Q: The target is the twitching motility protein PilT from Alphaproteobacteria, possibly a single domain of it.

Target sequence: MTVLRQQDDIAISAATLTKMLIVAGQRGIAAEAETPIAGLDVEIVPVTPASARRAAAAYARWGKGAHPASLNFGDCFAYELARRRDCPLLFVGGDFAQTDVMPAL

Starting binder: MSESFEERIKIRLNSGDTEVEAEIPIRATRRPGRPWQVKVFIIRRRRDGEIEEEEVFSRPREEPPSESELRAAALLALQKLFSQ

A model of the two together, with the target as the first chain:
Amino acid sequence: MTVLRQQDDIAISAATLTKMLIVAGQRGIAAEAETPIAGLDVEIVPVTPASARRAAAAYARWGKGAHPASLNFGDCFAYELARRRDCPLLFVGGDFAQTDVMPAL
Amino acid sequence: MSESFEERIKIRLNSGDTEVEAEIPIRATRRPGRPWQVKVFIIRRRRDGEIEEEEVFSRPREEPPSESELRAAALLALQKLFSQ
């Protein structure tokens, strides 16, 4: 999931990057994945104790078992970042559409 | 008159079980009097030469997509590509 900040910047949580790299590694393409990610000039936003607590609160509100949006662990970091920065979130599928994030594109 | 532009990311996927070339075309087009249509695709070439094309999403827009929106779309397509 990708957060758009103004028309000139994009950002993802470090947790989102972690998931992307884990999945790429399971496919045997971790090294190949690094170049296209770097080429997109994306800001990697660290997970801090404060952002971790906000992501946990997002799970309590929108997470599996609590809400039809059924966000998973990783989704909550993308949600937290988008809401903290009041920025649109680019996603596919229905999960985030049932939350209060503004969709990008 | 129609307006269009395209961005394309090429990535070579090289694993022990598969060797695949992939491209992520992002196309934005506008026909006169209609909104922009922004489409993002994944094109995969499998080891046996078979080509698979998947449209990741398509969105109408009142304004042309910005460069940052195109980069975000490419990143989303990469996320989907890595999970396949």
């Amino acid at each position: 999931m990708t957060v758009l900040r103004q028309q000139d910047d994009i950002a993802i949580s470090a947790a989102t990057l972690t998931k992307m790299l884990i999945v790429a590694g399971q496919r045997g393409i971790a090294a190949e994945a690094e170049t296209p990610i770097a080429g997109l000039d994306v800001e990697i936003v660290p997970v801090t104790p404060a952002s971790a607590r906000r992501a946990a609160a997002a799970y309590a509100r929108w997470g599996k078992g609590a809400h039809p949006a059924s966000l998973n662990f990783g989704d909550c970091f993308a949600y937290e970042l988008a809401r903290r920065r009041d920025c649109p979130l680019l996603f596919v599928g229905g999960d985030f559409a049932q939350t209060d994030v503004m969709p990008a594109l | 008159m129609s307006e269009s532009f395209e961005e394309r990311i090429k990535i070579r996927l090289n694993s022990g079980d598969t060797e695949v070339e992939a491209e992520i075309p992002i196309r934005a087009t506008r026909r006169p009097g209609r909104p922009w249509q922004v489409k993002v695709f994944i094109i995969r070439r499998r080891r046996d030469g078979e080509i698979e094309e998947e449209e990741v999403f398509s969105r109408p827009r009142e304004e042309p997509p910005s460069e940052s929106e195109l980069r975000a779309a490419a990143l989303l397509a990469l996320q989907k590509l890595f999970s396949q």

A: All structures and binding effects here are computed estimates, untested by experiment.

Q: The first step gives the binder isoleucine in place of Ser68, asparagine in place of Ala74 and tyrosine in place of Leu75. Any binding benefit?

A: None. It's a large predicted liability, with no reliable bound structure. In the parent sequence, these helix positions all touch the target: Ser68 at Asp8, Ala74 at Leu40, and Leu75 among Thr2, Ile12, Met20, Leu40 and Val42. Bulkier, partly polar tyrosine may not fit that mostly greasy site, though any of the changes could be responsible.

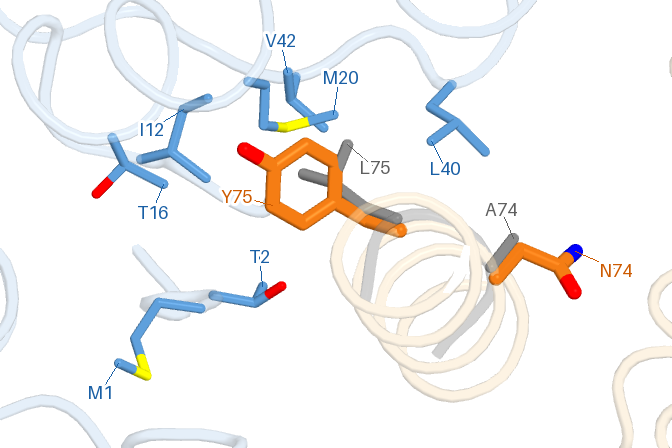
Tyrosine in place of Leu75 and asparagine in place of Ala74 near target Ile12, Met20 and Leu40, with old side chains gray, new ones orange and target residues blue. In every panel, a dashed line is a polar contact in that particular model; a bond that most other predictions lack is treated as absent in the text.

Q: Is binding diminished with glutamate in place of Ser15, arginine in place of Glu63 and leucine in place of Ala73?

A: No; predicted binding is enhanced, and this becomes the parent sequence. Strand residue Ser15 only grazes target Arg27, whereas glutamate forms a salt bridge with it. On the helix, leucine packs against target Leu90 and Leu105, which alanine scarcely reaches. Loop position 63 has no lasting contact either way. Charge pairing and hydrophobic burial may both contribute.

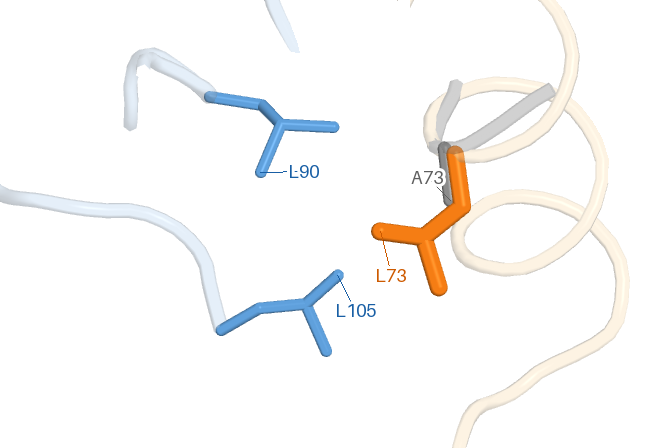
Leucine in place of Ala73, with target Leu90 and Leu105.

Q: Would you expect phenylalanine in place of Leu13, glutamate in place of Arg44 and alanine in place of Ser68 to help engage the target?

A: Yes, they should help, and all are carried forward. Phe13 keeps leucine's contact with target Ile29 and adds Arg27 and Glu32. On another strand, Glu44 turns a like-charge encounter with target Arg27 into a salt bridge, a plausible gain even though binder Arg46 now sits near that charge. Ala68 rests against target Asp8, as serine does.

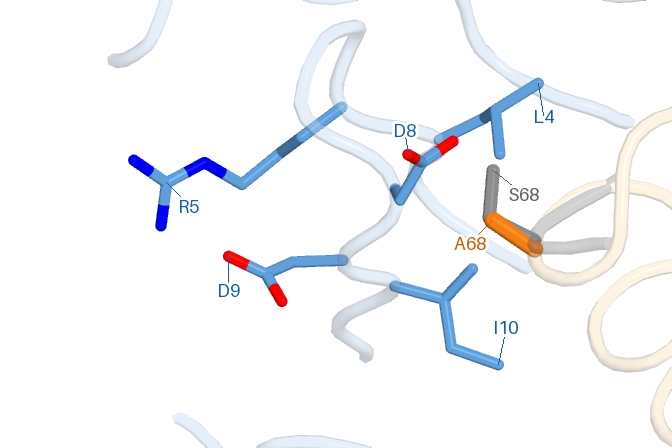
Alanine in place of Ser68, with target Asp8, Asp9 and Ile10.

Q: Any benefit from methionine in place of Leu75 and glutamate in place of Leu76?

A: None. The model predicts a large loss and finds no dependable binding position. Both leucines cover hydrophobic target surface, Leu75 around Met20 and Leu76 around Leu90. Burying glutamate's charge there is probably costly, and flexible methionine may fit less snugly than leucine.

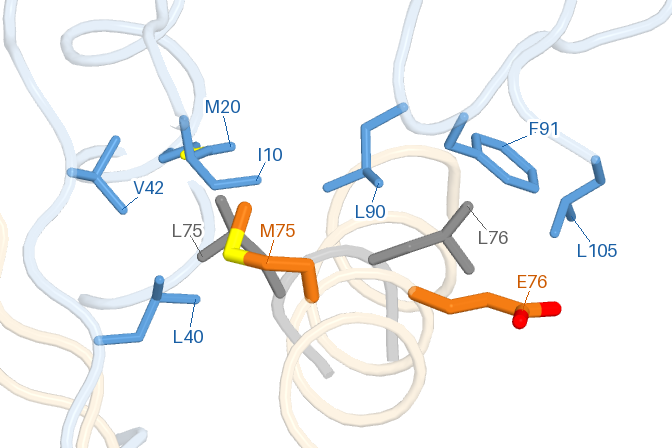
Methionine in place of Leu75 and glutamate in place of Leu76, with target Met20, Leu40, Leu90 and Phe91.

Q: Does binding diminish with isoleucine in place of Ala22 and histidine in place of Leu70?

A: No; it is enhanced in the model, so both join the parent sequence. Neither old residue has a steady target contact, nor does His70, and Ile22 only brushes target Arg27. Elsewhere, binder Ile9 settles against target Pro36 and Leu40, and Arg59 regains a hydrogen bond to the target's Phe91 backbone, while Leu78 loses packing. The effect seems indirect.

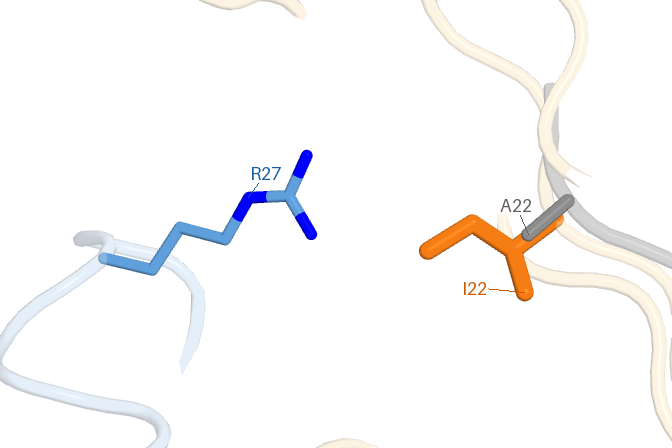
Isoleucine in place of Ala22, with target Arg27.

Q: Should serine in place of Ile9 and asparagine in place of Arg71 help engagement?

A: No, they should greatly hinder it. Small, polar serine gives up the loop's packing on target Pro36 and Leu40. Arg71 hydrogen-bonds to the target backbone at Asp8, Leu40 and Asp41, while shorter asparagine keeps only the Leu40 bond. Both losses probably matter.

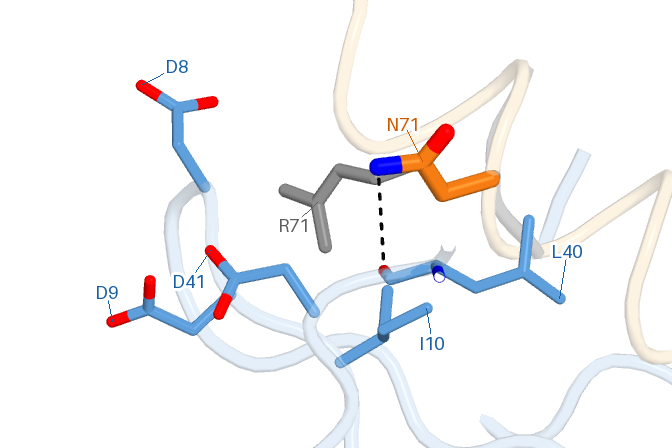
Asparagine in place of Arg71, with target Asp8, Leu40 and Asp41.

Q: Is anything gained from tryptophan in place of Glu15, tyrosine in place of Ile22 and phenylalanine in place of Gln79?

A: No, they are a major predicted liability. Trp15 lies against target Arg27 and Ile29, but the salt bridges from binder positions 15 and 44 disappear. Phe79 packs on target Lys19, Met20 and Val23, yet cannot make glutamine's hydrogen bonds to Met1 and Thr2. Tyr22 makes no lasting contact. Aromatic packing apparently fails to repay the lost polar interactions.

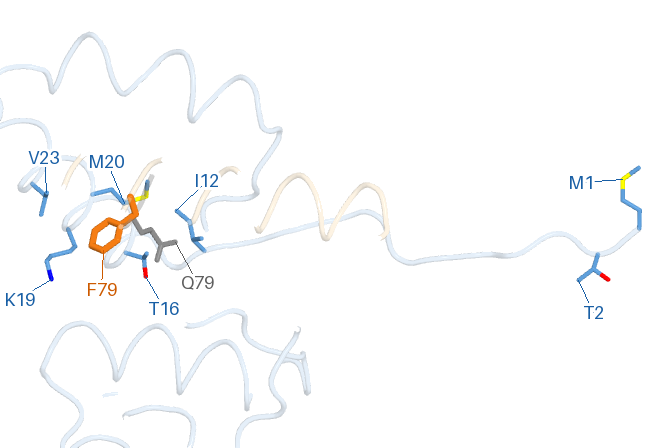
Phenylalanine in place of Gln79, with target Met1, Thr2, Lys19, Met20 and Val23.

Q: Is binding diminished with tyrosine in place of Arg71, histidine in place of Leu75 and serine in place of Leu76?

A: Yes, the prediction is sharply diminished, with no trustworthy complex. The changes remove arginine's reach to the target backbone and put polar side chains where leucines cover target Met20, Val42 and Leu90. Any of these could undermine the helix's hold.

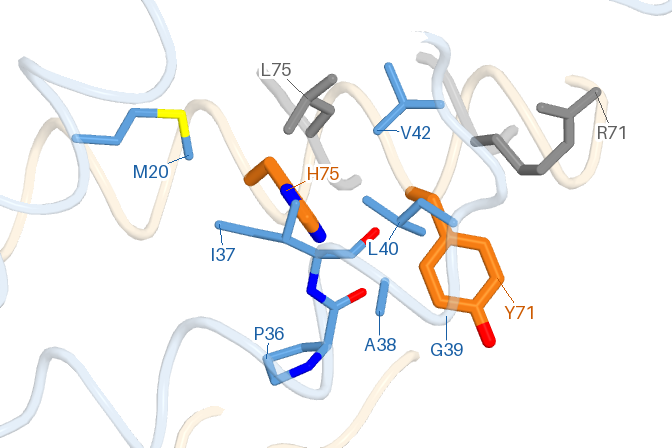
Histidine in place of Leu75 and tyrosine in place of Arg71, laid onto the parent's pose near target Met20, Leu40 and Val42.

Q: Would you expect alanine in place of Leu73 and isoleucine in place of Leu78 to help?

A: No, they should hinder binding considerably. Returning to alanine gives up the packing on target Leu105. Position 78 touches the target only lightly with either residue, though isoleucine's branching near the backbone suits a helix less well. Binder Ile9 and Phe13 also lose contacts, so the damage may spread beyond the changed sites.

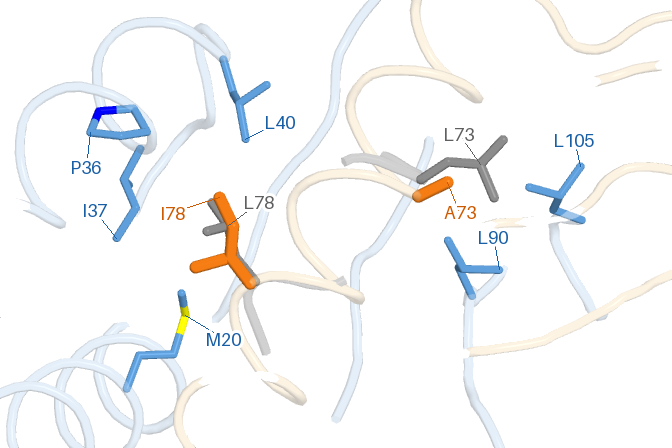
Isoleucine in place of Leu78 and alanine in place of Leu73, with target Met20, Leu40, Leu90 and Leu105.

Q: Any benefit from phenylalanine in place of Glu44, glutamine in place of Leu75 and methionine in place of Gln84?

A: None; the predicted penalty is large. Phe44 cannot pair with target Arg27, and binder Glu15 loses its salt bridge too. Gln75 brings a polar amide against target Met20, Leu40 and Val42 and no longer packs on Ile12. Terminal position 84 stays marginal, so the other changes are likelier causes.

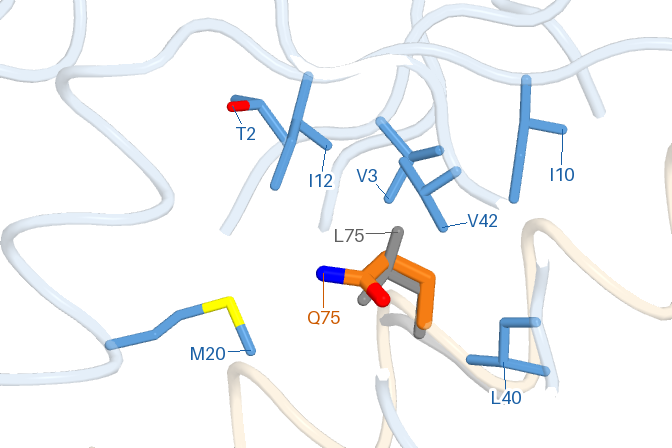
Glutamine in place of Leu75, with target Ile12, Met20, Leu40 and Val42.

Q: Does binding suffer with alanine in place of Val56, tyrosine in place of Arg59 and leucine in place of Ala68?

A: Yes, severely, according to the model. Ala56 loses a faint contact with target Val92. Tyr59 packs on target Leu105 but lacks arginine's hydrogen bonds to the Phe91 and Leu105 backbone. Leu68 extends beyond target Asp8 to Asp9 and Ile10, perhaps crowding a spot that alanine fits.

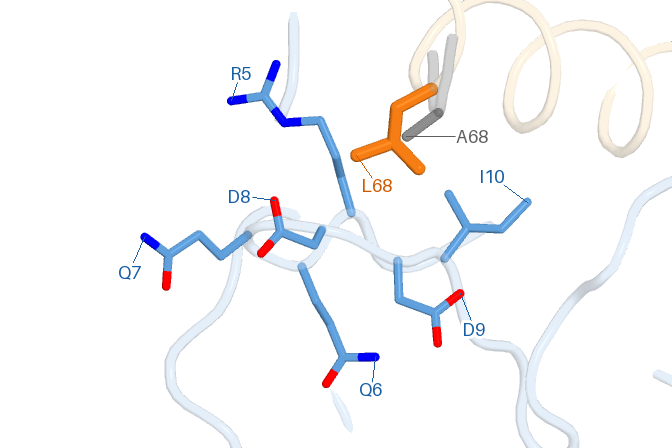
Leucine in place of Ala68, with target Asp8, Asp9 and Ile10.

Q: Should tryptophan in place of Phe57 and threonine in place of Ser66 improve engagement?

A: No, predicted engagement seems unaffected, and the parent sequence stays. The larger ring on this strand keeps target Leu105 but loses Leu90, and binder Arg59 drops its bond to target Phe91. Thr66 gives up only a passing touch on target Gln7. These losses appear tolerable.

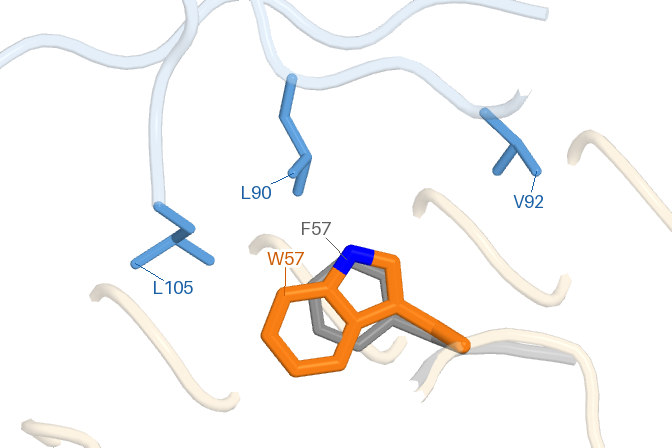
Tryptophan in place of Phe57, with target Leu90, Val92 and Leu105.

Q: Any benefit from tyrosine in place of Phe13, valine in place of Ala74 and phenylalanine in place of Leu75?

A: None. They're a heavy predicted liability. Tyr13 loses contact with target Arg27, as does the Glu44 salt bridge. Val74 still meets target Leu40, and Phe75 keeps most of leucine's partners. Greasiness alone may be insufficient here, with larger side chains displacing the binder.

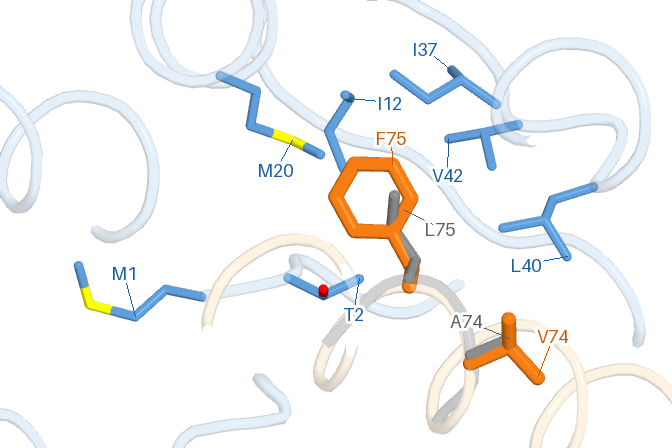
Phenylalanine in place of Leu75 and valine in place of Ala74, with target Ile12, Met20, Leu40 and Val42.

Q: Is binding diminished with tryptophan in place of Phe57 and asparagine in place of Gln84?

A: No, it is essentially undiminished in the model, though neither change is kept. Trp57 again retains target Leu105 without Leu90, and Asn84, like glutamine, merely skims the target around Val23. Position 57 seems to accept either aromatic ring.

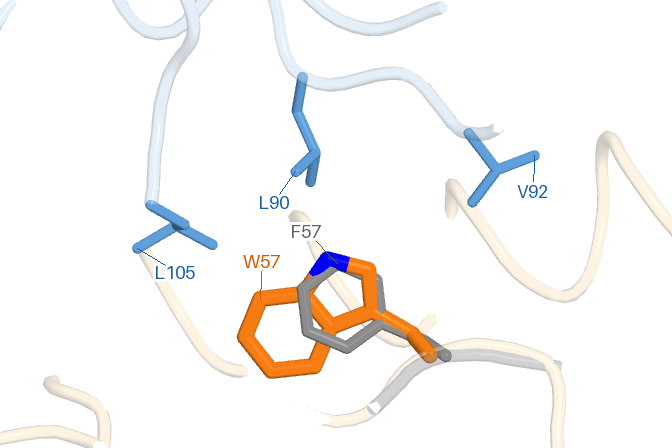
Tryptophan in place of Phe57, beside target Leu90, Val92 and Leu105.

Q: Would you expect threonine in place of Arg8, leucine in place of Ala68 and phenylalanine in place of Leu75 to help?

A: No, they should hinder engagement badly. Thr8 loses the loop arginine's packing on target Leu40. Leu68 and Phe75 touch more of the target, both reaching Ile10, yet binder Arg71 loses its bond to target Asp8 and Ile9 leaves target Pro36. The added bulk may push neighbors out of position.

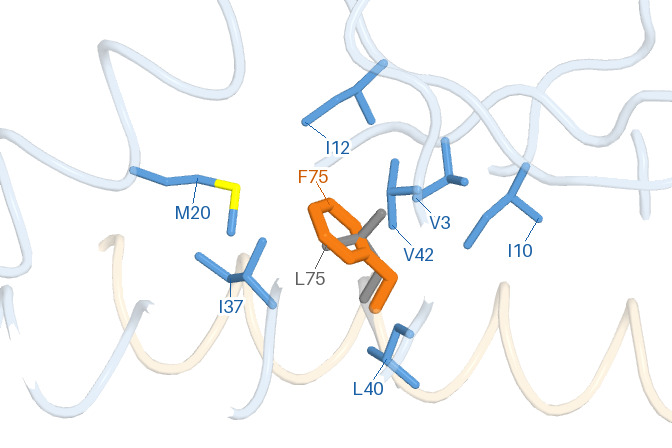
Phenylalanine in place of Leu75, with target Ile10, Ile12, Met20, Ile37 and Leu40.

Q: Any benefit from valine in place of Ser4, valine in place of Arg61 and threonine in place of Ser66?

A: None. It's a predicted liability. Val61 packs on target Leu105 as arginine does, and neither Val4 nor Thr66 holds a contact. Binder Ile9 and Phe13 lose some packing elsewhere, but the local contacts don't explain the decline.

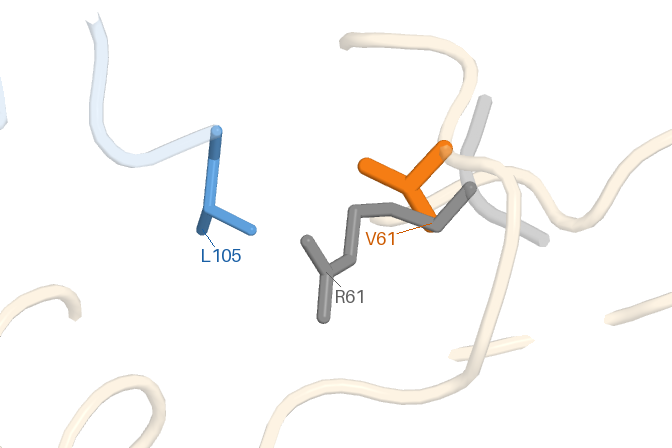
Valine in place of Arg61, with target Leu105.

Q: Is binding diminished with lysine in place of Arg59, valine in place of Arg61 and leucine in place of Ala74?

A: Yes, predicted binding is diminished. Lys59 keeps the hydrogen bond to target Leu105 but not Phe91, Val61 hardly reaches Leu105, and Leu74 meets target Leu40 as alanine does. Since the Trp57 variants tolerate losing that Phe91 bond, suspicion falls more on Val61, shared with the previous step, or on Leu74's bulk.

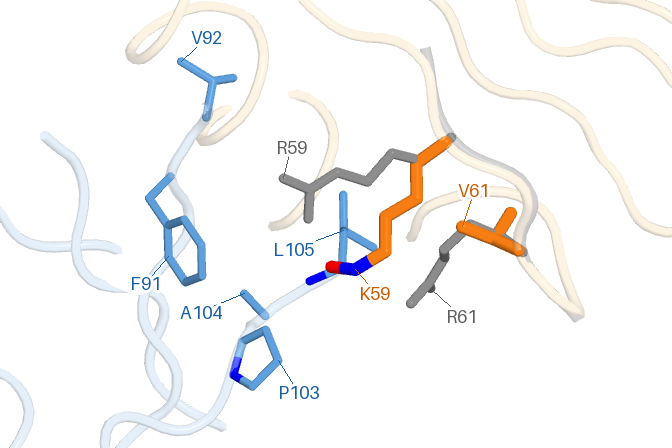
Lysine in place of Arg59 and valine in place of Arg61, with target Phe91 and Leu105.

Q: Should lysine in place of Asn14 and threonine in place of Ser66 help?

A: No, computed engagement is about the same, and the parent sequence stands. Strand position 14 has no steady target contact with either residue, and threonine, like serine, only grazes target Gln7. Both sites seem peripheral.

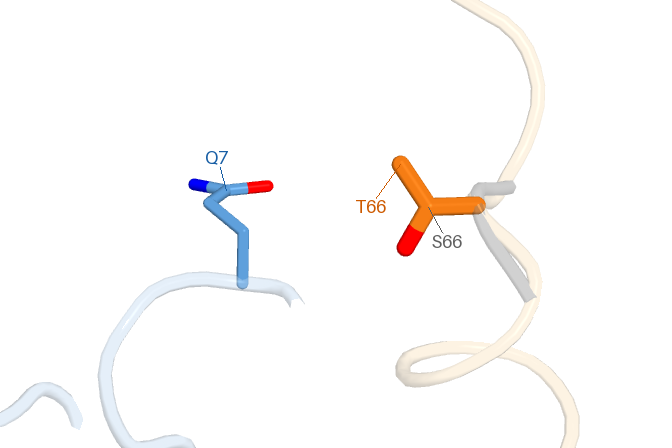
Threonine in place of Ser66, with target Gln7.

Q: Which design comes out best overall?

A: The one from the fifth step, predicted to bind far better than the start, with a confidently modeled interface. It carries Phe13, Glu15, Ile22, Glu44, Arg63, Ala68, His70 and Leu73.

Its sequence: MSESFEERIKIRFNEGDTEVEIEIPIRATRRPGRPWQVKVFIIERRRDGEIEEEEVFSRPRERPPSEAEHRALALLALQKLFSQ

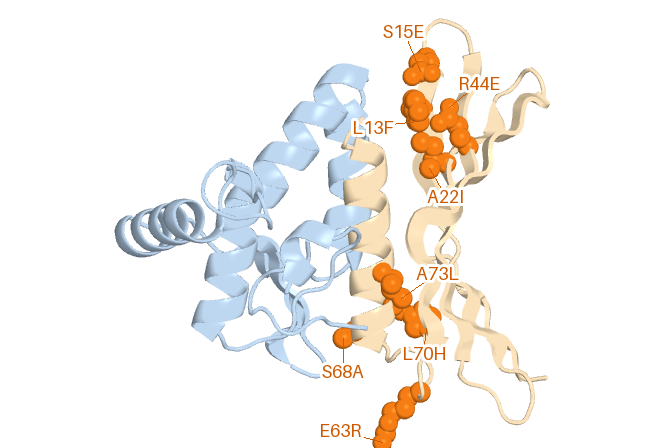
The final complex, with the target pale blue, the binder pale orange and side chains that differ from the start as orange spheres.

Q: What does this target want from a binder?

A: The predictions favor a helix with closely fitted hydrophobic side chains: Leu75 among target Ile12, Met20, Leu40 and Val42, Leu73 and Leu76 at target Leu105 and Leu90, Phe82 near target Met20 and Ile29, and small alanines at 68 and 74. Binder Arg71, Gln79 and Arg59 supply hydrogen bonds to the target backbone.

Around the helix, they favor Ile9 against target Pro36 and Leu40, Phe13 against target Ile29, an aromatic at 57 and arginine at 61 beside target Leu105, and glutamates at 15 and 44 facing target Arg27.

They disfavor polar or aromatic replacements for Leu75, polar residues at 76, extra bulk at 68 and 74, and trading salt bridges or hydrogen bonds for rings. Every variant replacing Leu75 fares far worse, but the changes always come in groups, so each single-position preference remains an inference.